User: The target is a bacterial zinc finger DksA/TraR C4-type domain-containing protein: MNKKELLQIKEQLEKQKKEINHQLLELAEKDPRGQNNYEARFPQFGQAEDENVDEVEDFSNLLPVKIGLEESLAEIDEALKKTEKGNYGICENCGKEIPLKRLGAAPSARLCLNCEKKLKE

The starting design is a 94-residue minibinder: NEFTEDQEMLIYDLGNNFKKAKELILISPESAIKEIYEIIEIIKNDKIEVDEKIKKILSKKMDEVKSAYKKYRKGDKIVEKKVDELAEEIKKQN

Predicted complex (target, then binder):
Amino acid sequence: MNKKELLQIKEQLEKQKKEINHQLLELAEKDPRGQNNYEARFPQFGQAEDENVDEVEDFSNLLPVKIGLEESLAEIDEALKKTEKGNYGICENCGKEIPLKRLGAAPSARLCLNCEKKLKE
Amino acid sequence: NEFTEDQEMLIYDLGNNFKKAKELILISPESAIKEIYEIIEIIKNDKIEVDEKIKKILSKKMDEVKSAYKKYRKGDKIVEKKVDELAEEIKKQN
């Protein structure tokens, strides 16, 4: 991988990091326990059924999204460290180079596609 | 083989982007739309052949995103129109 391609990857990773941080901020604004959102912590009795059901379901769905975003951010930070160390784009399982086409689509990838498939089954 | 290795790689990696787009609907329609733009950029930049089988898979995944918008963002016609426009852009990819 040449210096120009590596610079483009670093820019892509920094852009993704900025977007994930923004998404985590938006997620925190919806979390009733993390802000001064007193009414949302104790849903009012007798409100429209649709509103109460949606609040409960939305909270349950947001935790997996938060975890996924945090995992993505950690992978991006690790990929950025690798770009500085000079070992970026090497599969952590088999030691082969990850194809540039895969890194163009998934710049924080740790594994080549074959190793990724083996670990997921 | 039904798909080339490059096509399998594209399907696998974009699958994660589509999943993220559906999840971002819960947080922000703007963030979900940005993720769909990233999908289109990936398709354009990878220069992988997008044949009719690939287009069908991508269209099906976009239908899943559209269904999630209707479920969680009912009445947001501006966002629904934008999602439809992006779905058509994906179908135009080579």

Where does it sit on the target?

Reply: Nothing here is measured; all structures and effects on binding are computed predictions. The binder lies against a largely helical surface. At a basic patch, its Asp6, Glu8 and Asp13 form salt bridges with target Lys101, Lys117 and Arg102, respectively, while its Met9 and Tyr12 rest against target Leu113. Further along, binder Ile27 meets target Leu27 and Val65, and binder Ser28 and Ser31 hydrogen-bond to target Glu26.

User: Could Asp6→Glu, Asp13→Glu and Leu24→Phe give the binder a tighter hold on the target?

Reply: No, the predicted hold is far looser than the starting design's. Binder Asp6 and Asp13 pair with target Lys101 and Arg102, and binder Leu24 touches target Gln23. The glutamates keep the charge but reach further, and phenylalanine adds bulk. This design cannot be placed reliably on the target, and any of the three could be responsible.

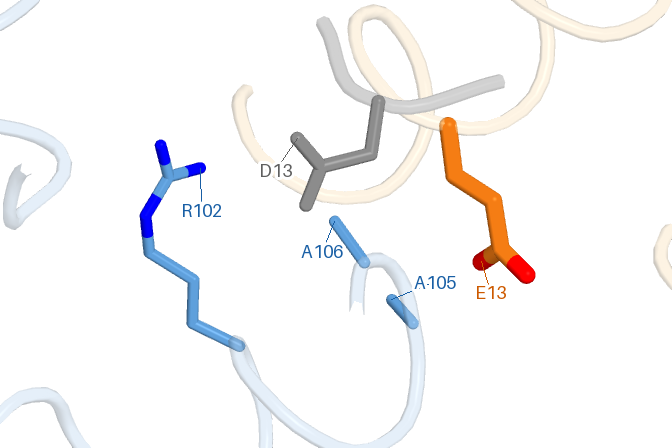
Binder Asp13→Glu near target Arg102, Ala105 and Ala106, with the old side chain gray, the new one orange and target residues blue. These views use one predicted model apiece and draw its polar contacts as dashes; the text goes by what most predictions agree on, which may be fewer bonds.

User: Would a design with Met9→Tyr, Ile27→Asn and Ser31→Gln be a stronger or a weaker candidate?

Reply: Far weaker, the prediction suggests, with no dependable bound arrangement. Binder Met9 lies against target Lys101, Arg102 and Leu113, binder Ile27 against target Glu26, Leu27 and Val65, and binder Ser31 bonds to target Glu26. Enlarging two side chains and making a hydrophobic one polar may spoil the fit, though the effects cannot be separated.

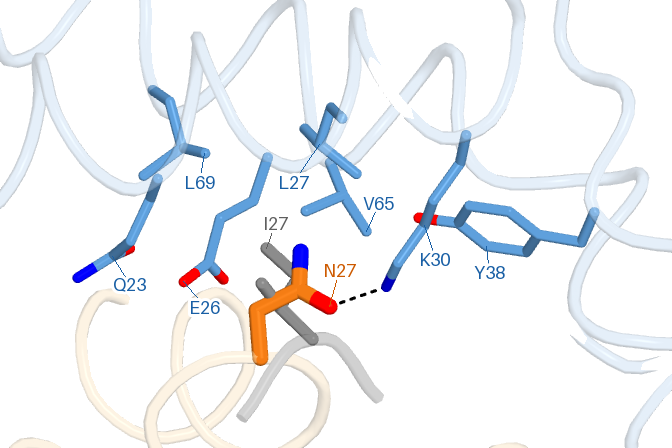
Binder Ile27→Asn among target Glu26, Leu27, Lys30 and Val65.

User: Rate Asp13→Ala as a modification to the binder.

Reply: Most likely very harmful to predicted binding. Alanine removes the carboxylate that pairs with target Arg102, and no convincing complex emerges. As the only substitution, it suggests that this salt bridge anchors the interface.

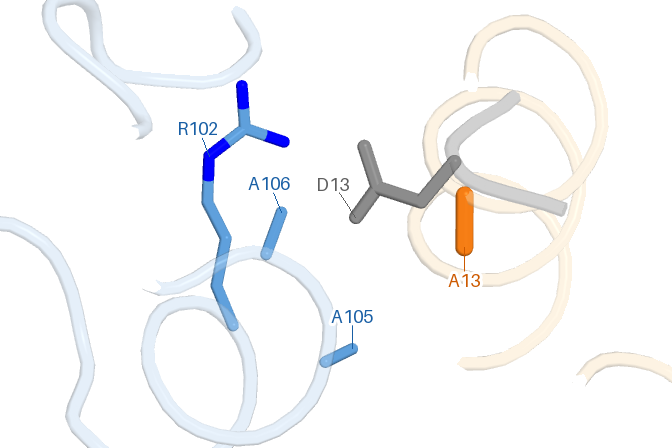
Binder Asp13→Ala beside target Arg102, Ala105 and Ala106.

User: Might a design with Asp6→Glu and Leu26→Thr bind more poorly?

Reply: Yes, much poorer binding is expected. The acid facing target Lys101 grows longer, and the leucine against target Asn61 becomes smaller and more polar. The binder's placement turns uncertain, and neither substitution can be singled out.

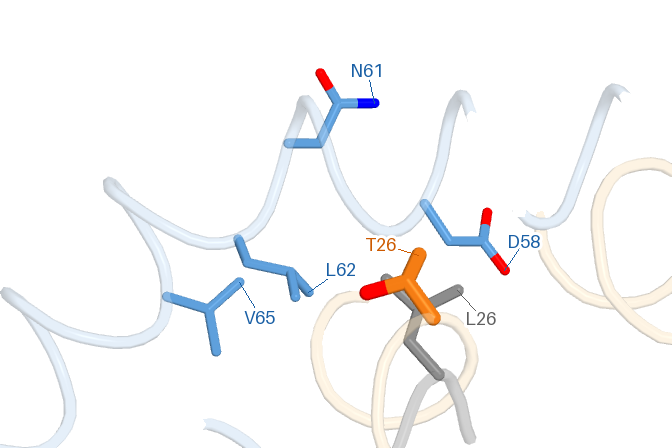
Binder Leu26→Thr near target Asn61, Leu62 and Val65.

User: Could Asp13→Thr tighten the hold?

Reply: No, a far looser hold is predicted, without a trustworthy pose. Threonine can form hydrogen bonds but offers target Arg102 no negative charge. Together with the alanine result, this suggests that polarity alone cannot replace the salt bridge.

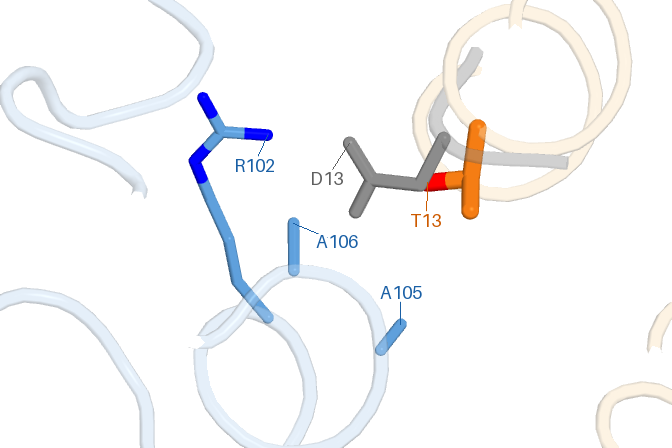
Binder Asp13→Thr beside target Arg102, Ala105 and Ala106.

User: Would Met9→Arg, Tyr12→Glu and Leu26→Ser make a stronger or a weaker candidate?

Reply: A much weaker one, as modelled. Binder Tyr12 lies on target Leu113 and hydrogen-bonds to target Glu116 and Lys120. Glutamate gives up its ring, Arg9 brings positive charge toward target Lys101 and Arg102, and serine offers target Asn61 less surface. Each is a plausible cost, but the new contacts are too uncertain to tell.

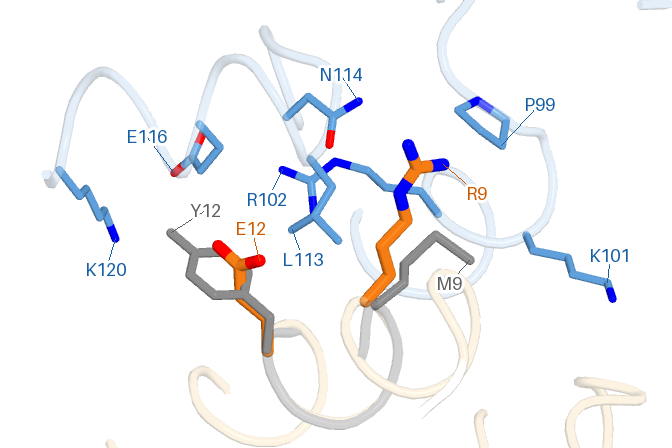
Binder Tyr12→Glu and Met9→Arg, laid onto the earlier design's pose, near target Lys101, Arg102, Leu113, Glu116 and Lys120.

User: How would you rate Glu38→Arg?

Reply: Beneficial, according to the prediction. On the binder's second helix, Glu38 pairs with target Lys15 but sits close to the like charge of target Glu19. Arginine forms a salt bridge with that glutamate, probably turning repulsion into attraction. Elsewhere, binder Asn17 gains a hydrogen bond to the backbone of target Ala105, and binder Glu8 loses its bridge to target Lys117. This becomes the best design so far, and Arg38 carries forward.

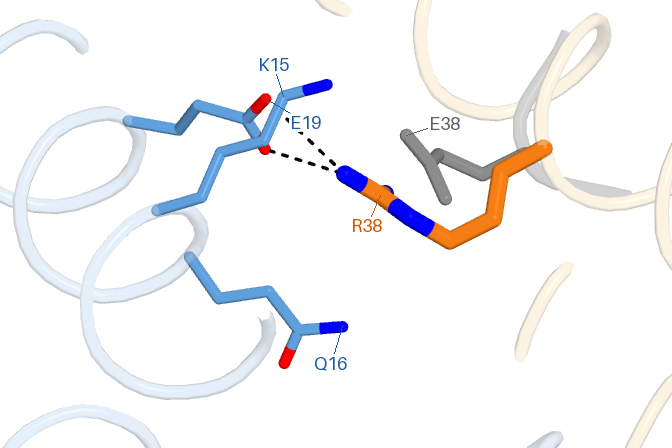
Binder Glu38→Arg facing target Lys15, Gln16 and Glu19.

User: Might adding Asn17→Phe make binding poorer?

Reply: Yes, poorer binding is expected. The hydrogen bond to the backbone of target Ala105 gives way to ring contact with target Ala106. Binder Asp13 also loses touch with target Ala105, although binder Glu8 regains its salt bridge. A small polar side chain seems to fit better here, so Asn17 stays.

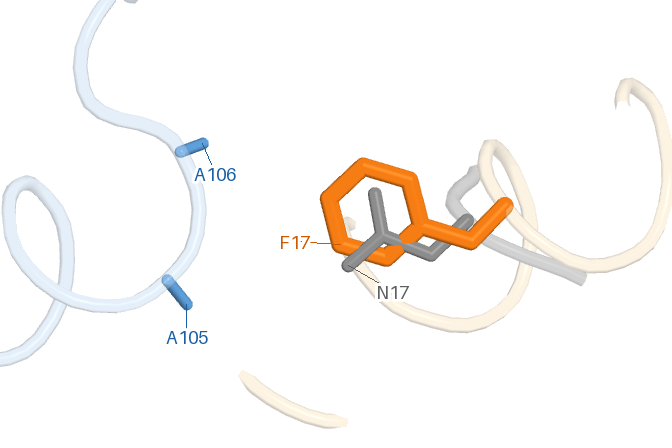
Binder Asn17→Phe next to target Ala105 and Ala106.

User: Could Glu35→Arg and Asp46→Leu give a tighter hold?

Reply: Yes, the computed hold is tighter. Both sit on the binder's second helix, where position 35 has no lasting target contact before or after. Leu46 gives up aspartate's salt bridge with target Lys101 but nestles against that lysine and target Gly104, perhaps because a lysine's long carbon chain suits a nonpolar partner.

Binder Tyr12 and Arg38 gain contact with target Lys117 and Gln16, respectively, while binder Met9 leaves target Pro99 and Leu113 and binder Asn17 loses its hydrogen bond. Neither substitution can take sole credit, and both join the best design so far.

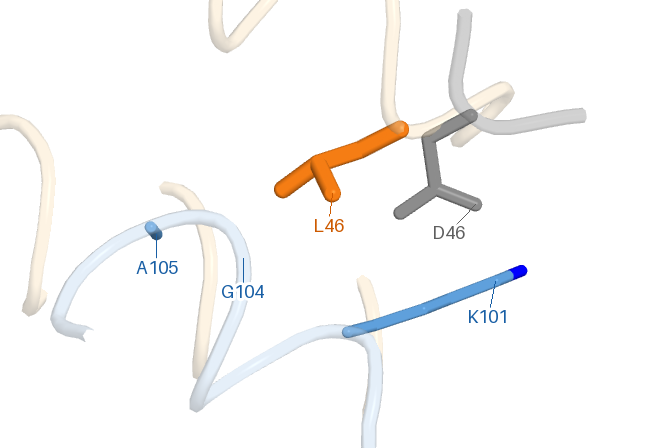
Binder Asp46→Leu beside target Lys101, Gly104 and Ala105.

User: Would a design with Tyr12→Lys, Leu26→Val and Lys77→Asp be stronger or weaker?

Reply: Far weaker in the prediction, with no settled position on the target. Binder Tyr12 now spans target Leu113, Glu116 and Lys117, and lysine would replace its ring with a positive charge near target lysines. Valine shortens the side chain touching target Leu62, while binder Lys77 has no steady contact to lose. Their separate effects are unknown.

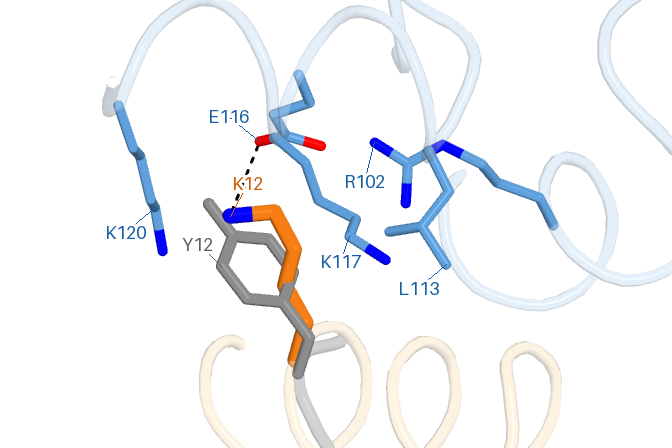
Binder Tyr12→Lys near target Leu113, Glu116, Lys117 and Lys120.

User: Rate the combination of Asp13→Tyr, Arg38→Tyr and Tyr72→Thr.

Reply: Very harmful to modelled binding, most likely. It removes the charges that pair with target Arg102 and Glu19, along with a ring that only grazes target Glu55, Val56 and Asn61. No reliable complex results, which fits the other Asp13 substitutions without isolating that position.

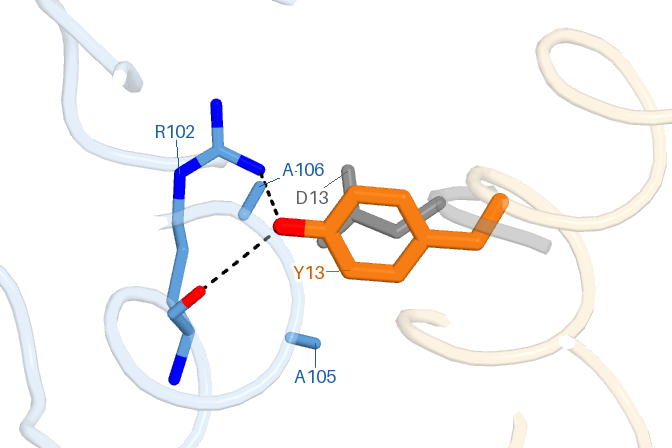
Binder Asp13→Tyr beside target Arg102, Ala105 and Ala106.

User: Might Lys20→Met with Glu23→Met bind more poorly?

Reply: No, predicted binding is similar. Binder Lys20 only brushes target Ser72, whereas Met20 rests on target Gly68. Binder Met23 keeps the contact with target Val65 and adds target Pro64. Elsewhere, binder Leu26 reaches target Val65, and target Lys117 trades contact with binder Tyr12 for a bridge to binder Glu8. The added nonpolar contact brings no clear gain, so neither substitution is kept.

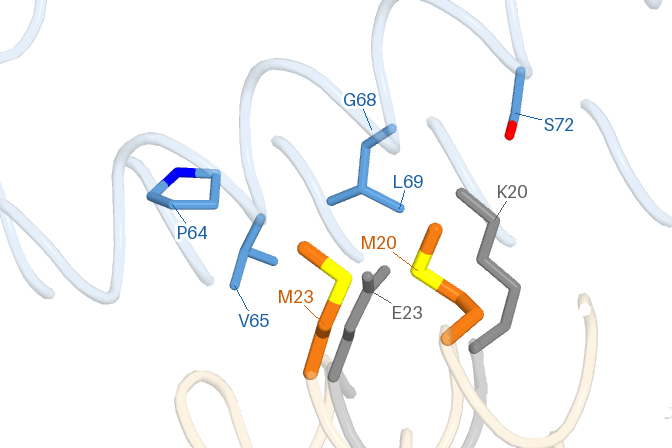
Binder Glu23→Met and Lys20→Met along target Pro64, Val65, Gly68 and Ser72.

User: Could Tyr12→Arg, Ile27→Asn and Tyr72→Met tighten the hold?

Reply: No, a much looser hold is expected, and the bound arrangement is unclear. The binder loses the ring lying on target Leu113 and the branched hydrocarbon against target Glu26 and Val65. Those losses look more serious than changing the glancing contacts of binder Tyr72, but that is an inference.

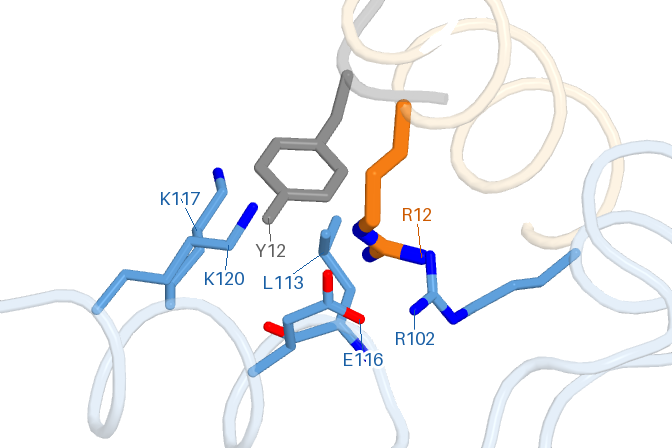
Binder Tyr12→Arg, laid onto the earlier design's pose, near target Leu113, Glu116, Lys117 and Lys120.

User: Would Ile25→Ala, Arg73→Tyr and Val79→Ala make a stronger or a weaker candidate?

Reply: Stronger, it seems from the prediction. Arg73, in a binder loop, pairs with target Glu55 but lies near the positive target Lys30. Tyrosine has no persistent target contact, nor do binder positions 25 and 79 before or after. Relief of repulsion may help, but a salt bridge goes too, so the contacts do not fully explain the gain. All three carry forward in the best design so far.

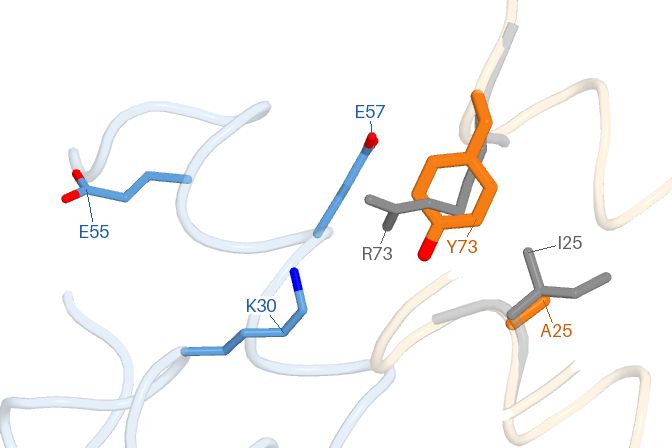
Binder Arg73→Tyr and Ile25→Ala with target Lys30, Glu55 and Glu57.

User: How does Leu46→Tyr rate?

Reply: Most likely harmful to predicted binding. Leucine touches target Lys101 and Gly104, while tyrosine stays on the lysine, adds a backbone hydrogen bond with it and loses the glycine. Binder Met9 and Ile48 both leave target Lys101, although Met9 regains target Pro99 and Leu113 and binder Glu23 meets target Val65. The larger ring may disturb packing around the lysine, and leucine stays.

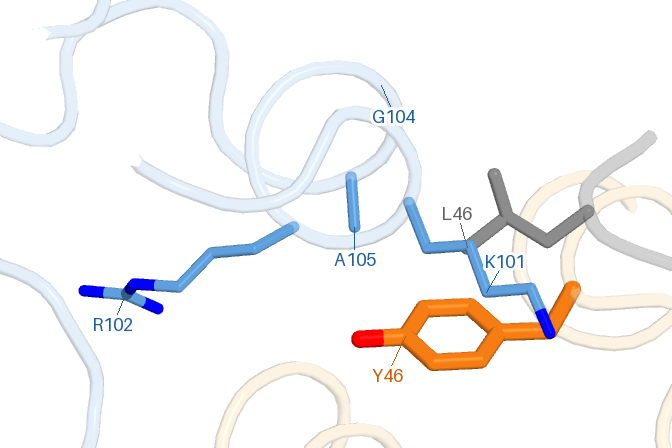
Binder Leu46→Tyr beside target Lys101, Arg102, Gly104 and Ala105.

User: Might a design with Glu8→Trp, Met9→Gln and Tyr12→Asp bind more poorly?

Reply: Yes, far poorer binding is expected. Binder Asp12 loses tyrosine's packing and hydrogen bonds and puts a negative charge near target Glu116. Binder Gln9 keeps target Arg102 but swaps target Lys101 for Leu113, and binder Trp8 finds no steady partner where glutamate made only light contact. Position 12 is a plausible cause, though it is not changed alone.

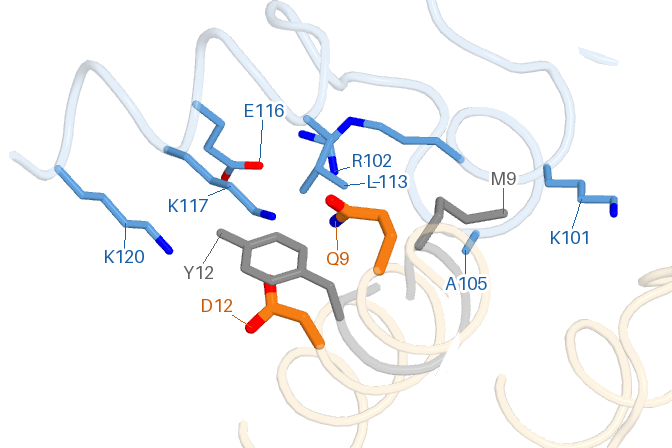
Binder Tyr12→Asp and Met9→Gln near target Lys101, Arg102, Leu113 and Glu116.

User: Could Asn1→Ser give a tighter hold?

Reply: No, the predicted hold stays similar. Neither side chain at the binder's N-terminus engages the target steadily, and the substitution is not kept.

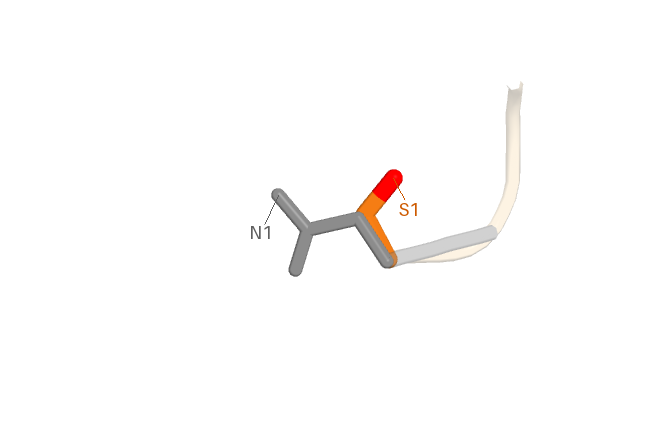
Binder Asn1→Ser, with no target residue close enough to be drawn.

User: Which design is best overall?

Reply: The one combining Ile25→Ala, Glu35→Arg, Glu38→Arg, Asp46→Leu, Arg73→Tyr and Val79→Ala. It is predicted to bind far better than the start, with a confidently modelled interface.

Its sequence is: NEFTEDQEMLIYDLGNNFKKAKELALISPESAIKRIYRIIEIIKNLKIEVDEKIKKILSKKMDEVKSAYKKYYKGDKIAEKKVDELAEEIKKQN

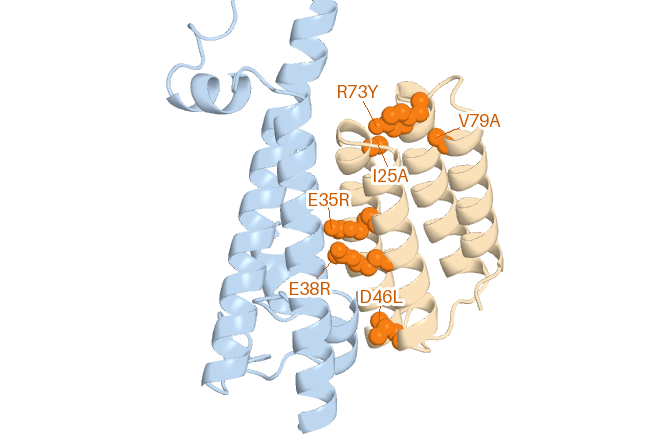
The whole final complex, with the target pale blue, the binder pale orange and side chains that differ from the start as orange spheres.

User: What does this target want from a binder?

Reply: The predictions favor matching charges locally. The clearest cases are binder Asp13 opposite target Arg102 and binder Arg38 opposite target Glu19. They also prefer leucine to tyrosine at binder position 46, against target Lys101 and Gly104, and asparagine to phenylalanine at binder position 17.

Combined substitutions give less direct support for keeping the binder's acidic Asp6 by target Lys101, its aromatic Tyr12 across target Leu113, Glu116 and Lys117, and its hydrophobic Met9, Leu26 and Ile27. Small hydroxyl side chains at binder positions 28 and 31 supply hydrogen bonds to target Glu26.

The predictions disfavor removing the charge from binder Asp13, placing acids beside target Glu19 or Glu116, putting bulky rings at binder positions 17 and 46 and, more tentatively, swapping the first helix's packing residues for polar or charged ones.